# Side-chain changes in an antibody Fv against a thioredoxin-like protein

The starting design is an antibody Fv whose heavy-chain and light-chain loops sit against a thioredoxin-like fold domain-containing protein from Ignavibacteria. Every structure and binding outcome here is predicted rather than measured.

Target: MNIILLITNHCNACARAREQLKDIQSNNPEINADIRHINSFEDKRIFITPAWIVNGELFAYGDIDRDKLISKTKLRKNAVH

Starting design: VH: EVQLVESGGGLVQPGGSLRLSCAASEFTLSDYAMSWVRQAPGKGLEWVSVIGINGNTWYADSVKGRFTISRDNSKNTLYLQMNSLRAEDTGVYYCARIDHPGFEYWGQGTLVTVSS VL: DIQMTQSPSSLSASVGDRVTITCQASQDVISILNWYQQKPGKAPKLLIFDATKLQTGVPSRFSASGSGTDFTFTISSLQPEDIATYYCHQFRRIPLTFGQGTRLEIK

Backbone model:
Amino acid sequence: MNIILLITNHCNACARAREQLKDIQSNNPEINADIRHINSFEDKRIFITPAWIVNGELFAYGDIDRDKLISKTKLRKNAVH
Amino acid sequence: EVQLVESGGGLVQPGGSLRLSCAASEFTLSDYAMSWVRQAPGKGLEWVSVIGINGNTWYADSVKGRFTISRDNSKNTLYLQMNSLRAEDTGVYYCARIDHPGFEYWGQGTLVTVSS
Amino acid sequence: DIQMTQSPSSLSASVGDRVTITCQASQDVISILNWYQQKPGKAPKLLIFDATKLQTGVPSRFSASGSGTDFTFTISSLQPEDIATYYCHQFRRIPLTFGQGTRLEIK
């Protein structure tokens, strides 16, 4: 599962989102994550931050619902076992 | 407190032009995506345009090619240049700051009337 | 483009009634959907964001649910000050479309 967190400079909500991502990864080390400035992101239709891109699709803006995100990222792993 | 004040509305003939301004205070305008939303008399809300933090602009199909959203960071002011105005462009024009997750701050609006 | 369809277009209810408004998106908007209240002559006010979350300072009688394409907005006990038009609005995809609005009146 791949997460891209899009941020801007001088963004308090982005600072919270970074901490939220850090917490998510510490409990789910299999999650691959990348933090990018919004200006470097190829899909220019994403225009506000913080933006959570999960497997190439916009999942949420702002503070993340950790349980909803983790549930989505784990569905296939649970089915395999 | 965050304030948005629209100005520049008025009466104009079809085919005319107006420039709307939205003066922002208590925040740096270029740190946020900003939008124009309009409302025809007695009708619902219609999204018009957005300028993203990245400077990209997007328009509703009804105004594309006629309206230009822009900002002047030195004046902390958002603009909507409206050219080739039509009667259906008549309405109250709001500027709004886009917070995650939506339009949390709105101005009080400025009236544009396009009439012969 | 994503069309947002509200139901009903208007309704009348008595003080204390439970009021329900629905919103249907023509395409999946996940939970990137908001509800606004607009009183006559005033700018809209954000009530609900992310489909279900109450904006700060909004009374607890307001609530909302749904995800994907089907969304519901509820006033649990209607008050006189709730006379307004209510709009749903999707933020997933440009153009950022509103529902057509629901005008709420008190009997």

Numbering runs sequentially along each chain, without an antibody scheme. Heavy-chain Ala33 and Val50 and light-chain Ile94 and Leu96 gather around target Phe47, a loop residue whose backbone hydrogen-bonds to that of heavy-chain Ile53. Light-chain Ile30 and Ile32 lie against a target strand carrying Leu58, Phe59 and Tyr61. Each trial modifies the current lead, initially this design.

## Trial 1: heavy-chain isoleucine 53 to leucine, asparagine 54 to tyrosine; light-chain isoleucine 32 to lysine, aspartate 50 to glutamate

Heavy-chain Ile53 meets target Thr8 and Phe47, and light-chain Ile32 meets target Leu58 and Tyr61. The other two only graze the target. Together, these changes yield a far looser predicted binder. No reliable pose emerges, so the cost of placing lysine against a hydrophobic strand is only a suspicion.

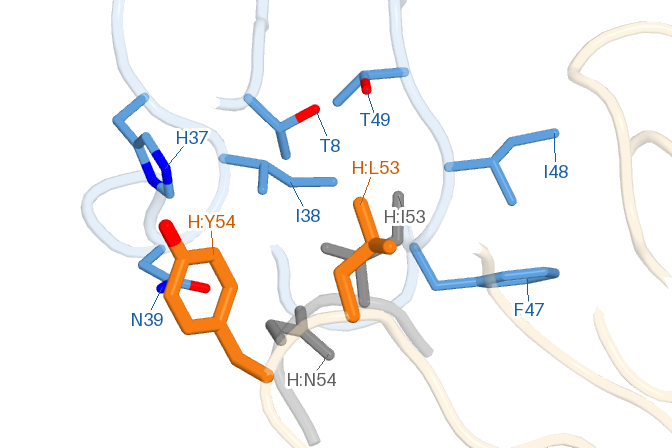
Heavy-chain isoleucine 53 to leucine and asparagine 54 to tyrosine (old gray, new orange), overlaid on the earlier pose near target Thr8, Asn39 and Phe47 (blue). Each close-up shows one of several predicted models, with close polar atoms joined by dashes; the text goes by what most predictions agree on, which may be fewer bonds.

## Trial 2: heavy-chain alanine 33 to tryptophan, valine 50 to phenylalanine; light-chain isoleucine 32 to tyrosine, aspartate 50 to valine

Both heavy-chain residues touch target Phe47, while the light-chain pair sits by target Tyr61. The resulting interface is likely far worse than the current lead's. The variant cannot be placed confidently; three added aromatic side chains may overcrowd the site.

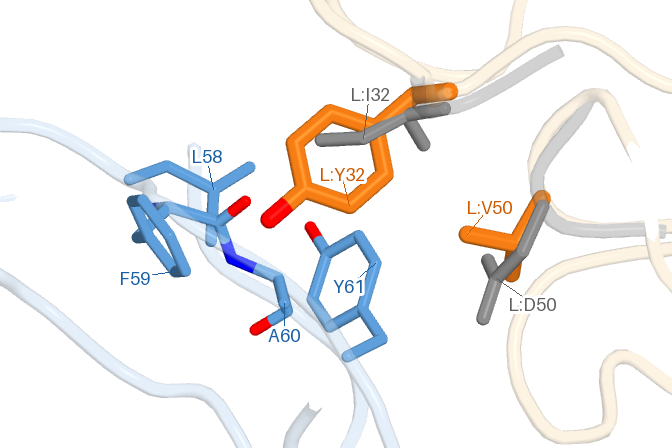
Light-chain isoleucine 32 to tyrosine and aspartate 50 to valine, overlaid on the earlier pose near target Leu58 and Tyr61.

## Trial 3: heavy-chain valine 50 to methionine

This CDR-H2 valine rests against target Phe47. The complex bearing methionine is likely far looser than with the current lead, and its pose is uncertain. Since the change stands alone and remains hydrophobic, the inference is that a longer side chain fits poorly beside that ring.

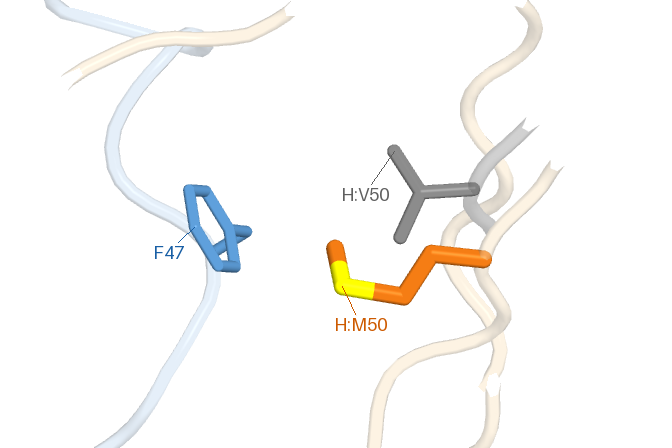
Heavy-chain valine 50 to methionine, with target Phe47.

## Trial 4: light-chain lysine 53 to asparagine

This CDR-L2 lysine only brushes target Asp63. The predicted binding verdict is steady, and the change is not kept. Asparagine makes no lasting contact, although heavy-chain Ile98 now reaches target Phe47. The peripheral charge pair seems to contribute little.

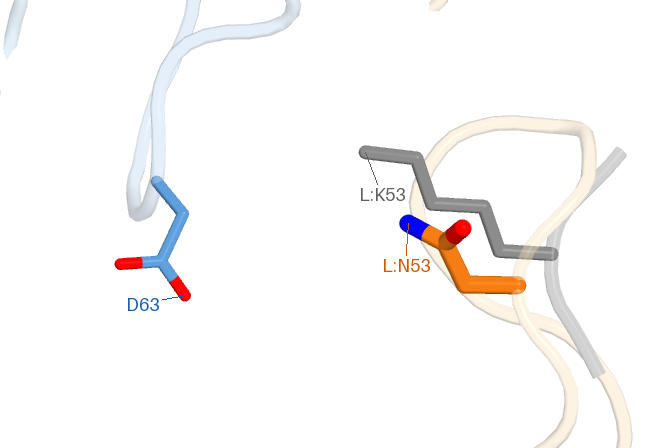
Light-chain lysine 53 to asparagine, with target Asp63.

## Trial 5: light-chain serine 31 to methionine, arginine 92 to asparagine

The serine hydrogen-bonds to target Lys68, and the arginine skims target Glu57 and Leu58. One would expect this variant to bind far more weakly than the current lead. Without a dependable pose, losing the hydroxyl and losing the positive charge near Glu57 are both possible causes.

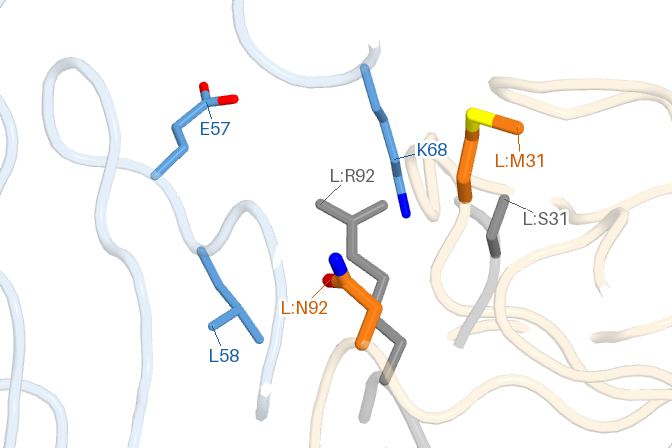
Light-chain serine 31 to methionine and arginine 92 to asparagine, with target Glu57, Leu58 and Lys68.

## Trial 6: heavy-chain isoleucine 98 to threonine; light-chain isoleucine 32 to valine, arginine 92 to glutamine, isoleucine 94 to tyrosine

Heavy-chain Ile98 touches target Ile48, light-chain Ile94 touches target Phe47, and the other two border target Leu58. The combination yields a far looser binder in the prediction. No pose is convincing; the changes may disrupt the hydrophobic cover over the target loop.

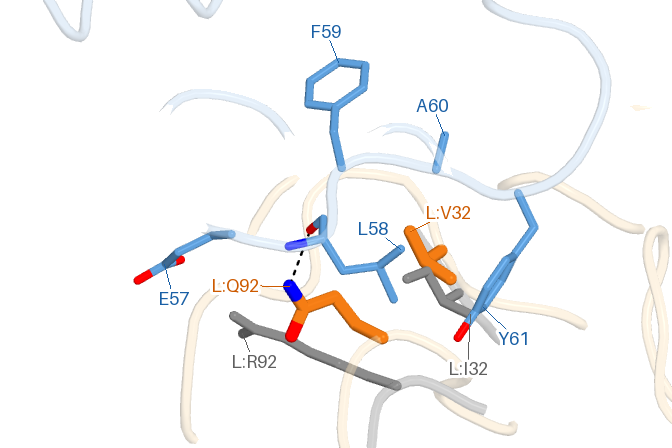
Light-chain isoleucine 32 to valine and arginine 92 to glutamine, with target Glu57 through Tyr61.

## Trial 7: heavy-chain valine 50 to leucine, asparagine 54 to lysine, histidine 100 to valine; light-chain isoleucine 30 to tyrosine

The valine contacts target Phe47 and the isoleucine target Phe59. The asparagine grazes target Asn39, Lys44 and Ile46, while the histidine has no stable partner. This interface is likely worse than the current lead's. Its geometry is unresolved, though lengthening heavy-chain Val50 is again a suspect.

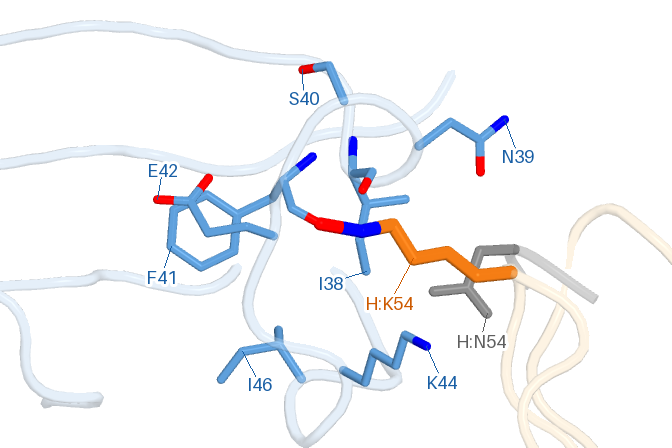
Heavy-chain asparagine 54 to lysine, with target Asn39, Lys44 and Ile46.

## Trial 8: heavy-chain tryptophan 58 to aspartate; light-chain isoleucine 30 to leucine, serine 31 to aspartate, isoleucine 32 to valine

The tryptophan leans on target Lys44 and Arg45, and the CDR-L1 trio meets the target strand and Lys68. The complex is likely looser than with the current lead. Aspartates could in principle pair with those basic residues, but no trustworthy pose shows it.

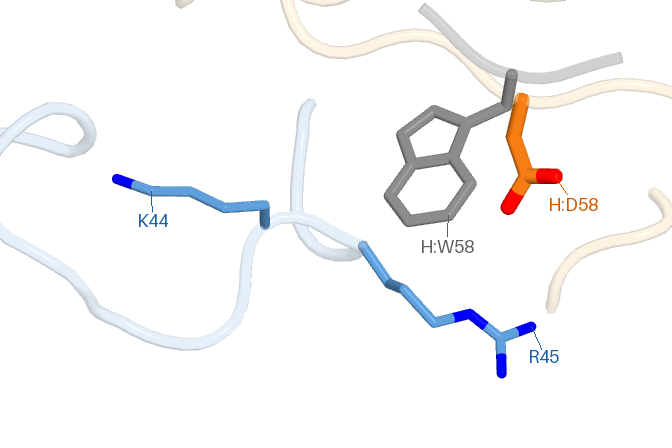
Heavy-chain tryptophan 58 to aspartate, with target Lys44 and Arg45.

## Trial 9: light-chain isoleucine 30 to valine

This CDR-L1 isoleucine lies against target Phe59. The computed verdict is improved binding, and the variant becomes the current lead. Valine keeps that contact, while heavy-chain Ile53, Ile98 and His100 gain contacts with target Ile48, Phe47 and Ala13, respectively. Trimming one carbon may let the whole Fv settle better.

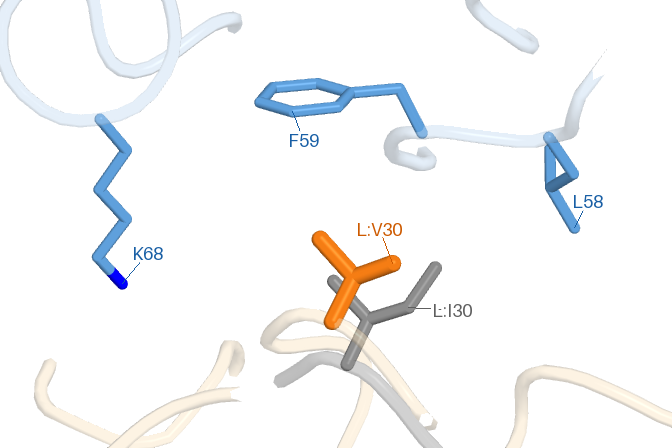
Light-chain isoleucine 30 to valine, with target Leu58, Phe59 and Lys68.

## Trial 10: heavy-chain glycine 52 to tyrosine; light-chain serine 31 to glutamine, isoleucine 32 to valine, phenylalanine 91 to tyrosine

In the current lead, the phenylalanine contacts target Phe47 and the glycine grazes it. The serine rests on target Lys68, and the isoleucine spans target Leu58 through Tyr61. One would expect the variant to bind more weakly.

Heavy-chain Tyr52 reaches target Ile38 and Phe47, and light-chain Tyr91 reaches target Ile48 and Tyr61. However, light-chain Val32 retains only Tyr61, the glutamine hardly meets Lys68, and heavy-chain Ile53 loses its backbone hydrogen bond. These losses plausibly outweigh the gains.

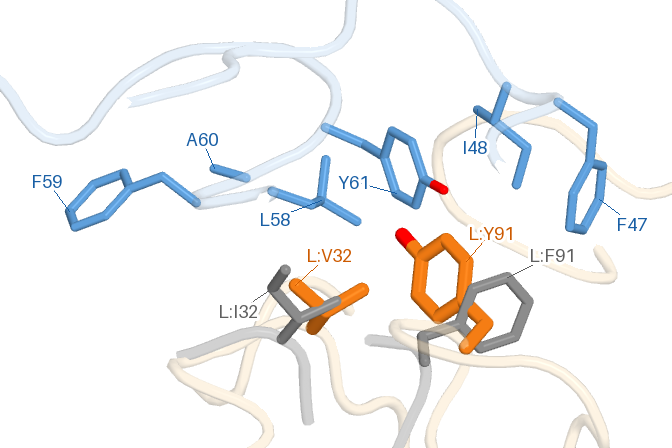
Light-chain isoleucine 32 to valine and phenylalanine 91 to tyrosine, with target Phe47, Ile48 and Tyr61.

## Trial 11: light-chain serine 31 to glycine, arginine 93 to glycine

The serine touches target Lys68, and the arginine sits near the like charge of target Arg45. The pair yields a looser predicted binder. Both glycines scarcely reach the target, and heavy-chain Ile53 loses its backbone bond. Added loop flexibility may cost more than relieving repulsion gains.

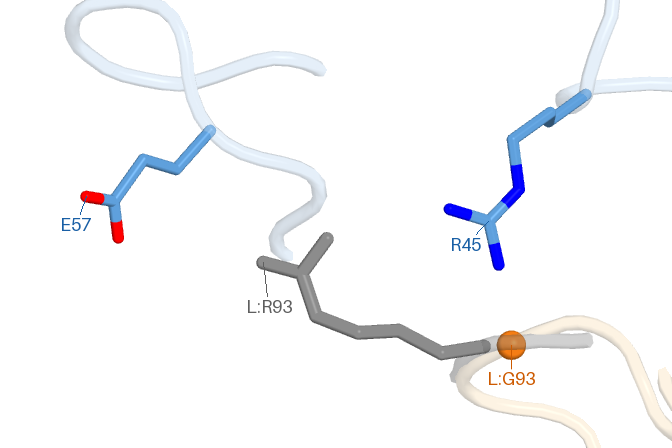
Light-chain arginine 93 to glycine, with target Arg45 and Glu57.

## Trial 12: light-chain serine 31 to glycine

The serine beside target Lys68 now changes alone. The interface is likely far worse than the current lead's. Glycine makes little contact, and although the light-chain Val30 backbone bonds to Lys68, contacts with target Ala13, Ile48 and Ala60 drop away. Serine may steady CDR-L1. The milder loss in trial 11 hints that removing light-chain Arg93 partly compensates.

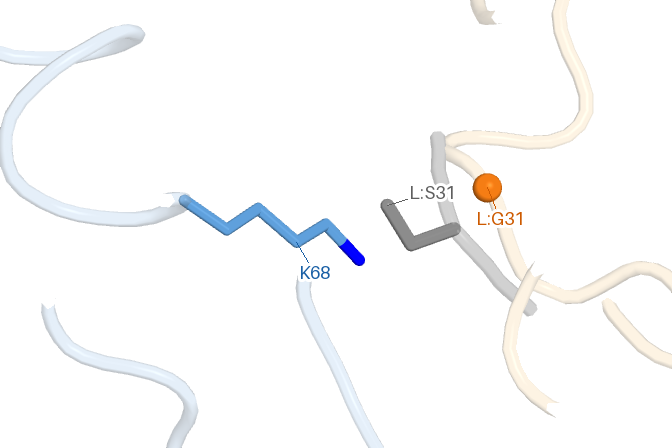
Light-chain serine 31 to glycine, with target Lys68.

## Trial 13: heavy-chain isoleucine 53 to tyrosine

This CDR-H2 isoleucine touches target Thr8 and Ile48 and pairs backbones with target Phe47. The complex bearing tyrosine is likely looser than with the current lead. Tyrosine keeps the packing and hydrogen-bonds to the target Thr49 backbone, but the Phe47 bond disappears. The ring's bulk probably pushes the paired backbones out of alignment.

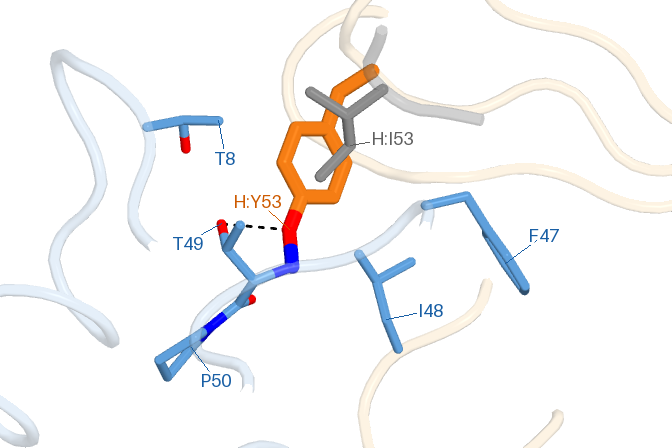
Heavy-chain isoleucine 53 to tyrosine, with target Thr8, Phe47, Ile48 and Thr49.

## Trial 14: heavy-chain tryptophan 58 to phenylalanine

The tryptophan covers target Lys44, Arg45 and Phe47. The modelled verdict is improved binding, and the change joins the current lead. Phenylalanine retains Arg45 and Phe47, while some contacts elsewhere lapse. A smaller ring may fit more easily, but the contacts do not explain the gain.

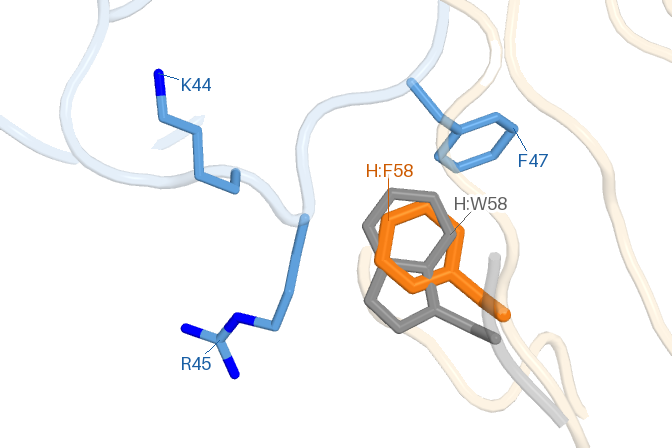
Heavy-chain tryptophan 58 to phenylalanine, with target Lys44, Arg45 and Phe47.

## Trial 15: heavy-chain isoleucine 53 to valine, isoleucine 98 to leucine

Both isoleucines touch target Ile48, and the first holds the backbone bond to target Phe47. One would expect this variant to bind more tightly, and both changes carry forward. Valine preserves the bond and meets target Thr8, Ile38 and Ile48, while leucine covers both Phe47 and Ile48. Heavy-chain Asn54 also bonds to the target Ile46 backbone. Better shape matching is the likely reason, though neither change is isolated.

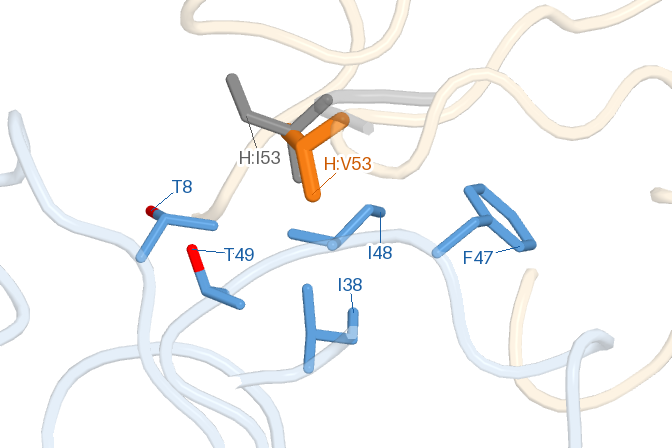
Heavy-chain isoleucine 53 to valine, with target Thr8, Ile38, Phe47 and Ile48.

## Trial 16: heavy-chain leucine 98 to phenylalanine; light-chain valine 30 to leucine, isoleucine 32 to tryptophan, isoleucine 94 to leucine

Heavy-chain Leu98 and light-chain Ile94 contact target Phe47, and the other two lie along the target strand. These changes yield a far looser predicted binder. No credible pose remains; enlarging three already packed side chains may cause crowding.

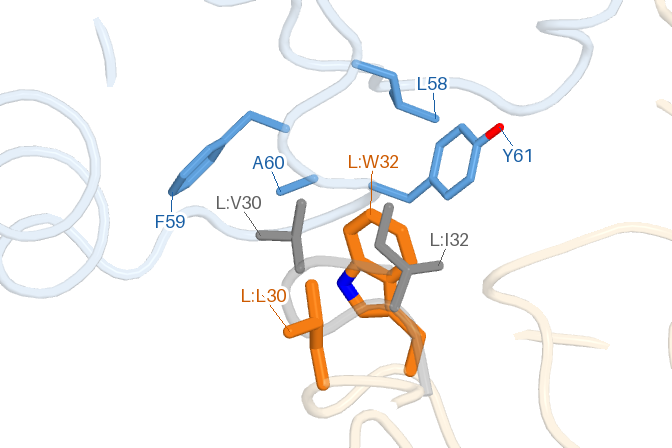
Light-chain valine 30 to leucine and isoleucine 32 to tryptophan, with target Leu58 through Tyr61.

## Trial 17: heavy-chain threonine 28 to asparagine, threonine 57 to isoleucine, proline 101 to lysine; light-chain glutamine 55 to histidine

None of these residues consistently touches the target. The new interface is likely better than the current lead's, and all four changes are kept. The replacements make no steady contact either, but heavy-chain Asn56 now meets target Lys44 and heavy-chain His100 regains target Ala13. The benefit may come indirectly through loop shape and cannot be assigned to one change.

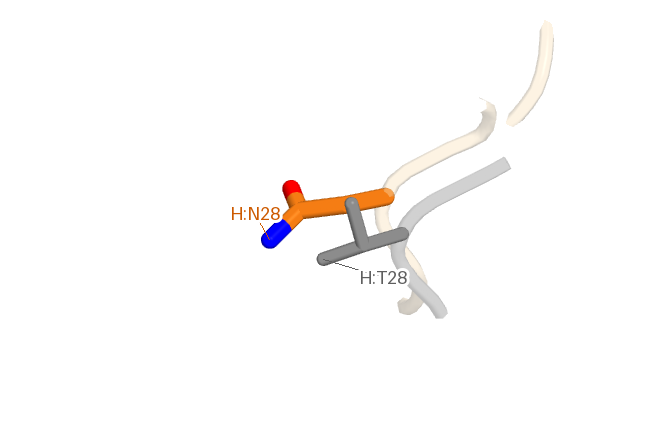
Heavy-chain threonine 28 to asparagine, with no target residue near enough to draw.

## The resulting design and what the target favors

The trial 17 variant is the best overall, combining the changes from trials 9, 14, 15 and 17. It is predicted to bind far better than the starting design, with a confidently modelled interface.

Final design: VH: EVQLVESGGGLVQPGGSLRLSCAASEFNLSDYAMSWVRQAPGKGLEWVSVIGVNGNIFYADSVKGRFTISRDNSKNTLYLQMNSLRAEDTGVYYCARLDHKGFEYWGQGTLVTVSS VL: DIQMTQSPSSLSASVGDRVTITCQASQDVVSILNWYQQKPGKAPKLLIFDATKLHTGVPSRFSASGSGTDFTFTISSLQPEDIATYYCHQFRRIPLTFGQGTRLEIK

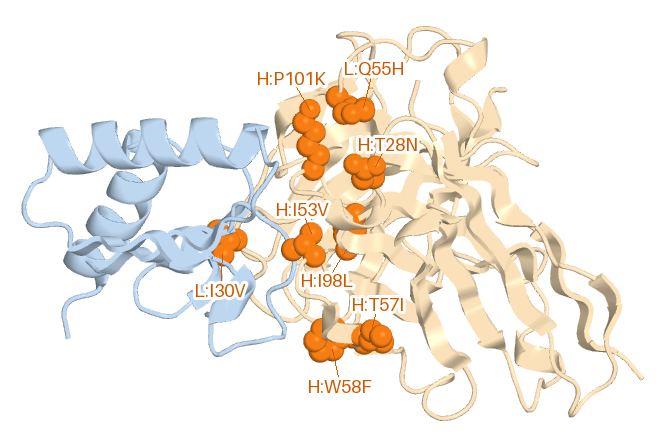
The final complex, with the target pale blue, the binder pale orange and side chains differing from the start as orange spheres.

The predictions favor a close-fitting hydrophobic enclosure around target Phe47 and Ile48. It uses small side chains at heavy-chain Ala33 and Val50, aliphatic ones at heavy-chain Leu98 and light-chain Ile94 and Leu96, and single rings at heavy-chain Phe58 and light-chain Phe91. Compact heavy-chain Val53 and polar Asn54 hydrogen-bond to the backbone of the same target loop.

Along the target strand, they favor branched hydrophobic residues at light-chain Val30 and Ile32, with serine between them. Light-chain Arg92 supplies a salt bridge to target Glu57.

They disfavor a longer side chain at heavy-chain position 50, a bulky ring at heavy-chain position 53, glycine at light-chain position 31, and losing the backbone bond to target Phe47. At contacting positions, modest changes in hydrophobic shape fare better than replacing many residues at once.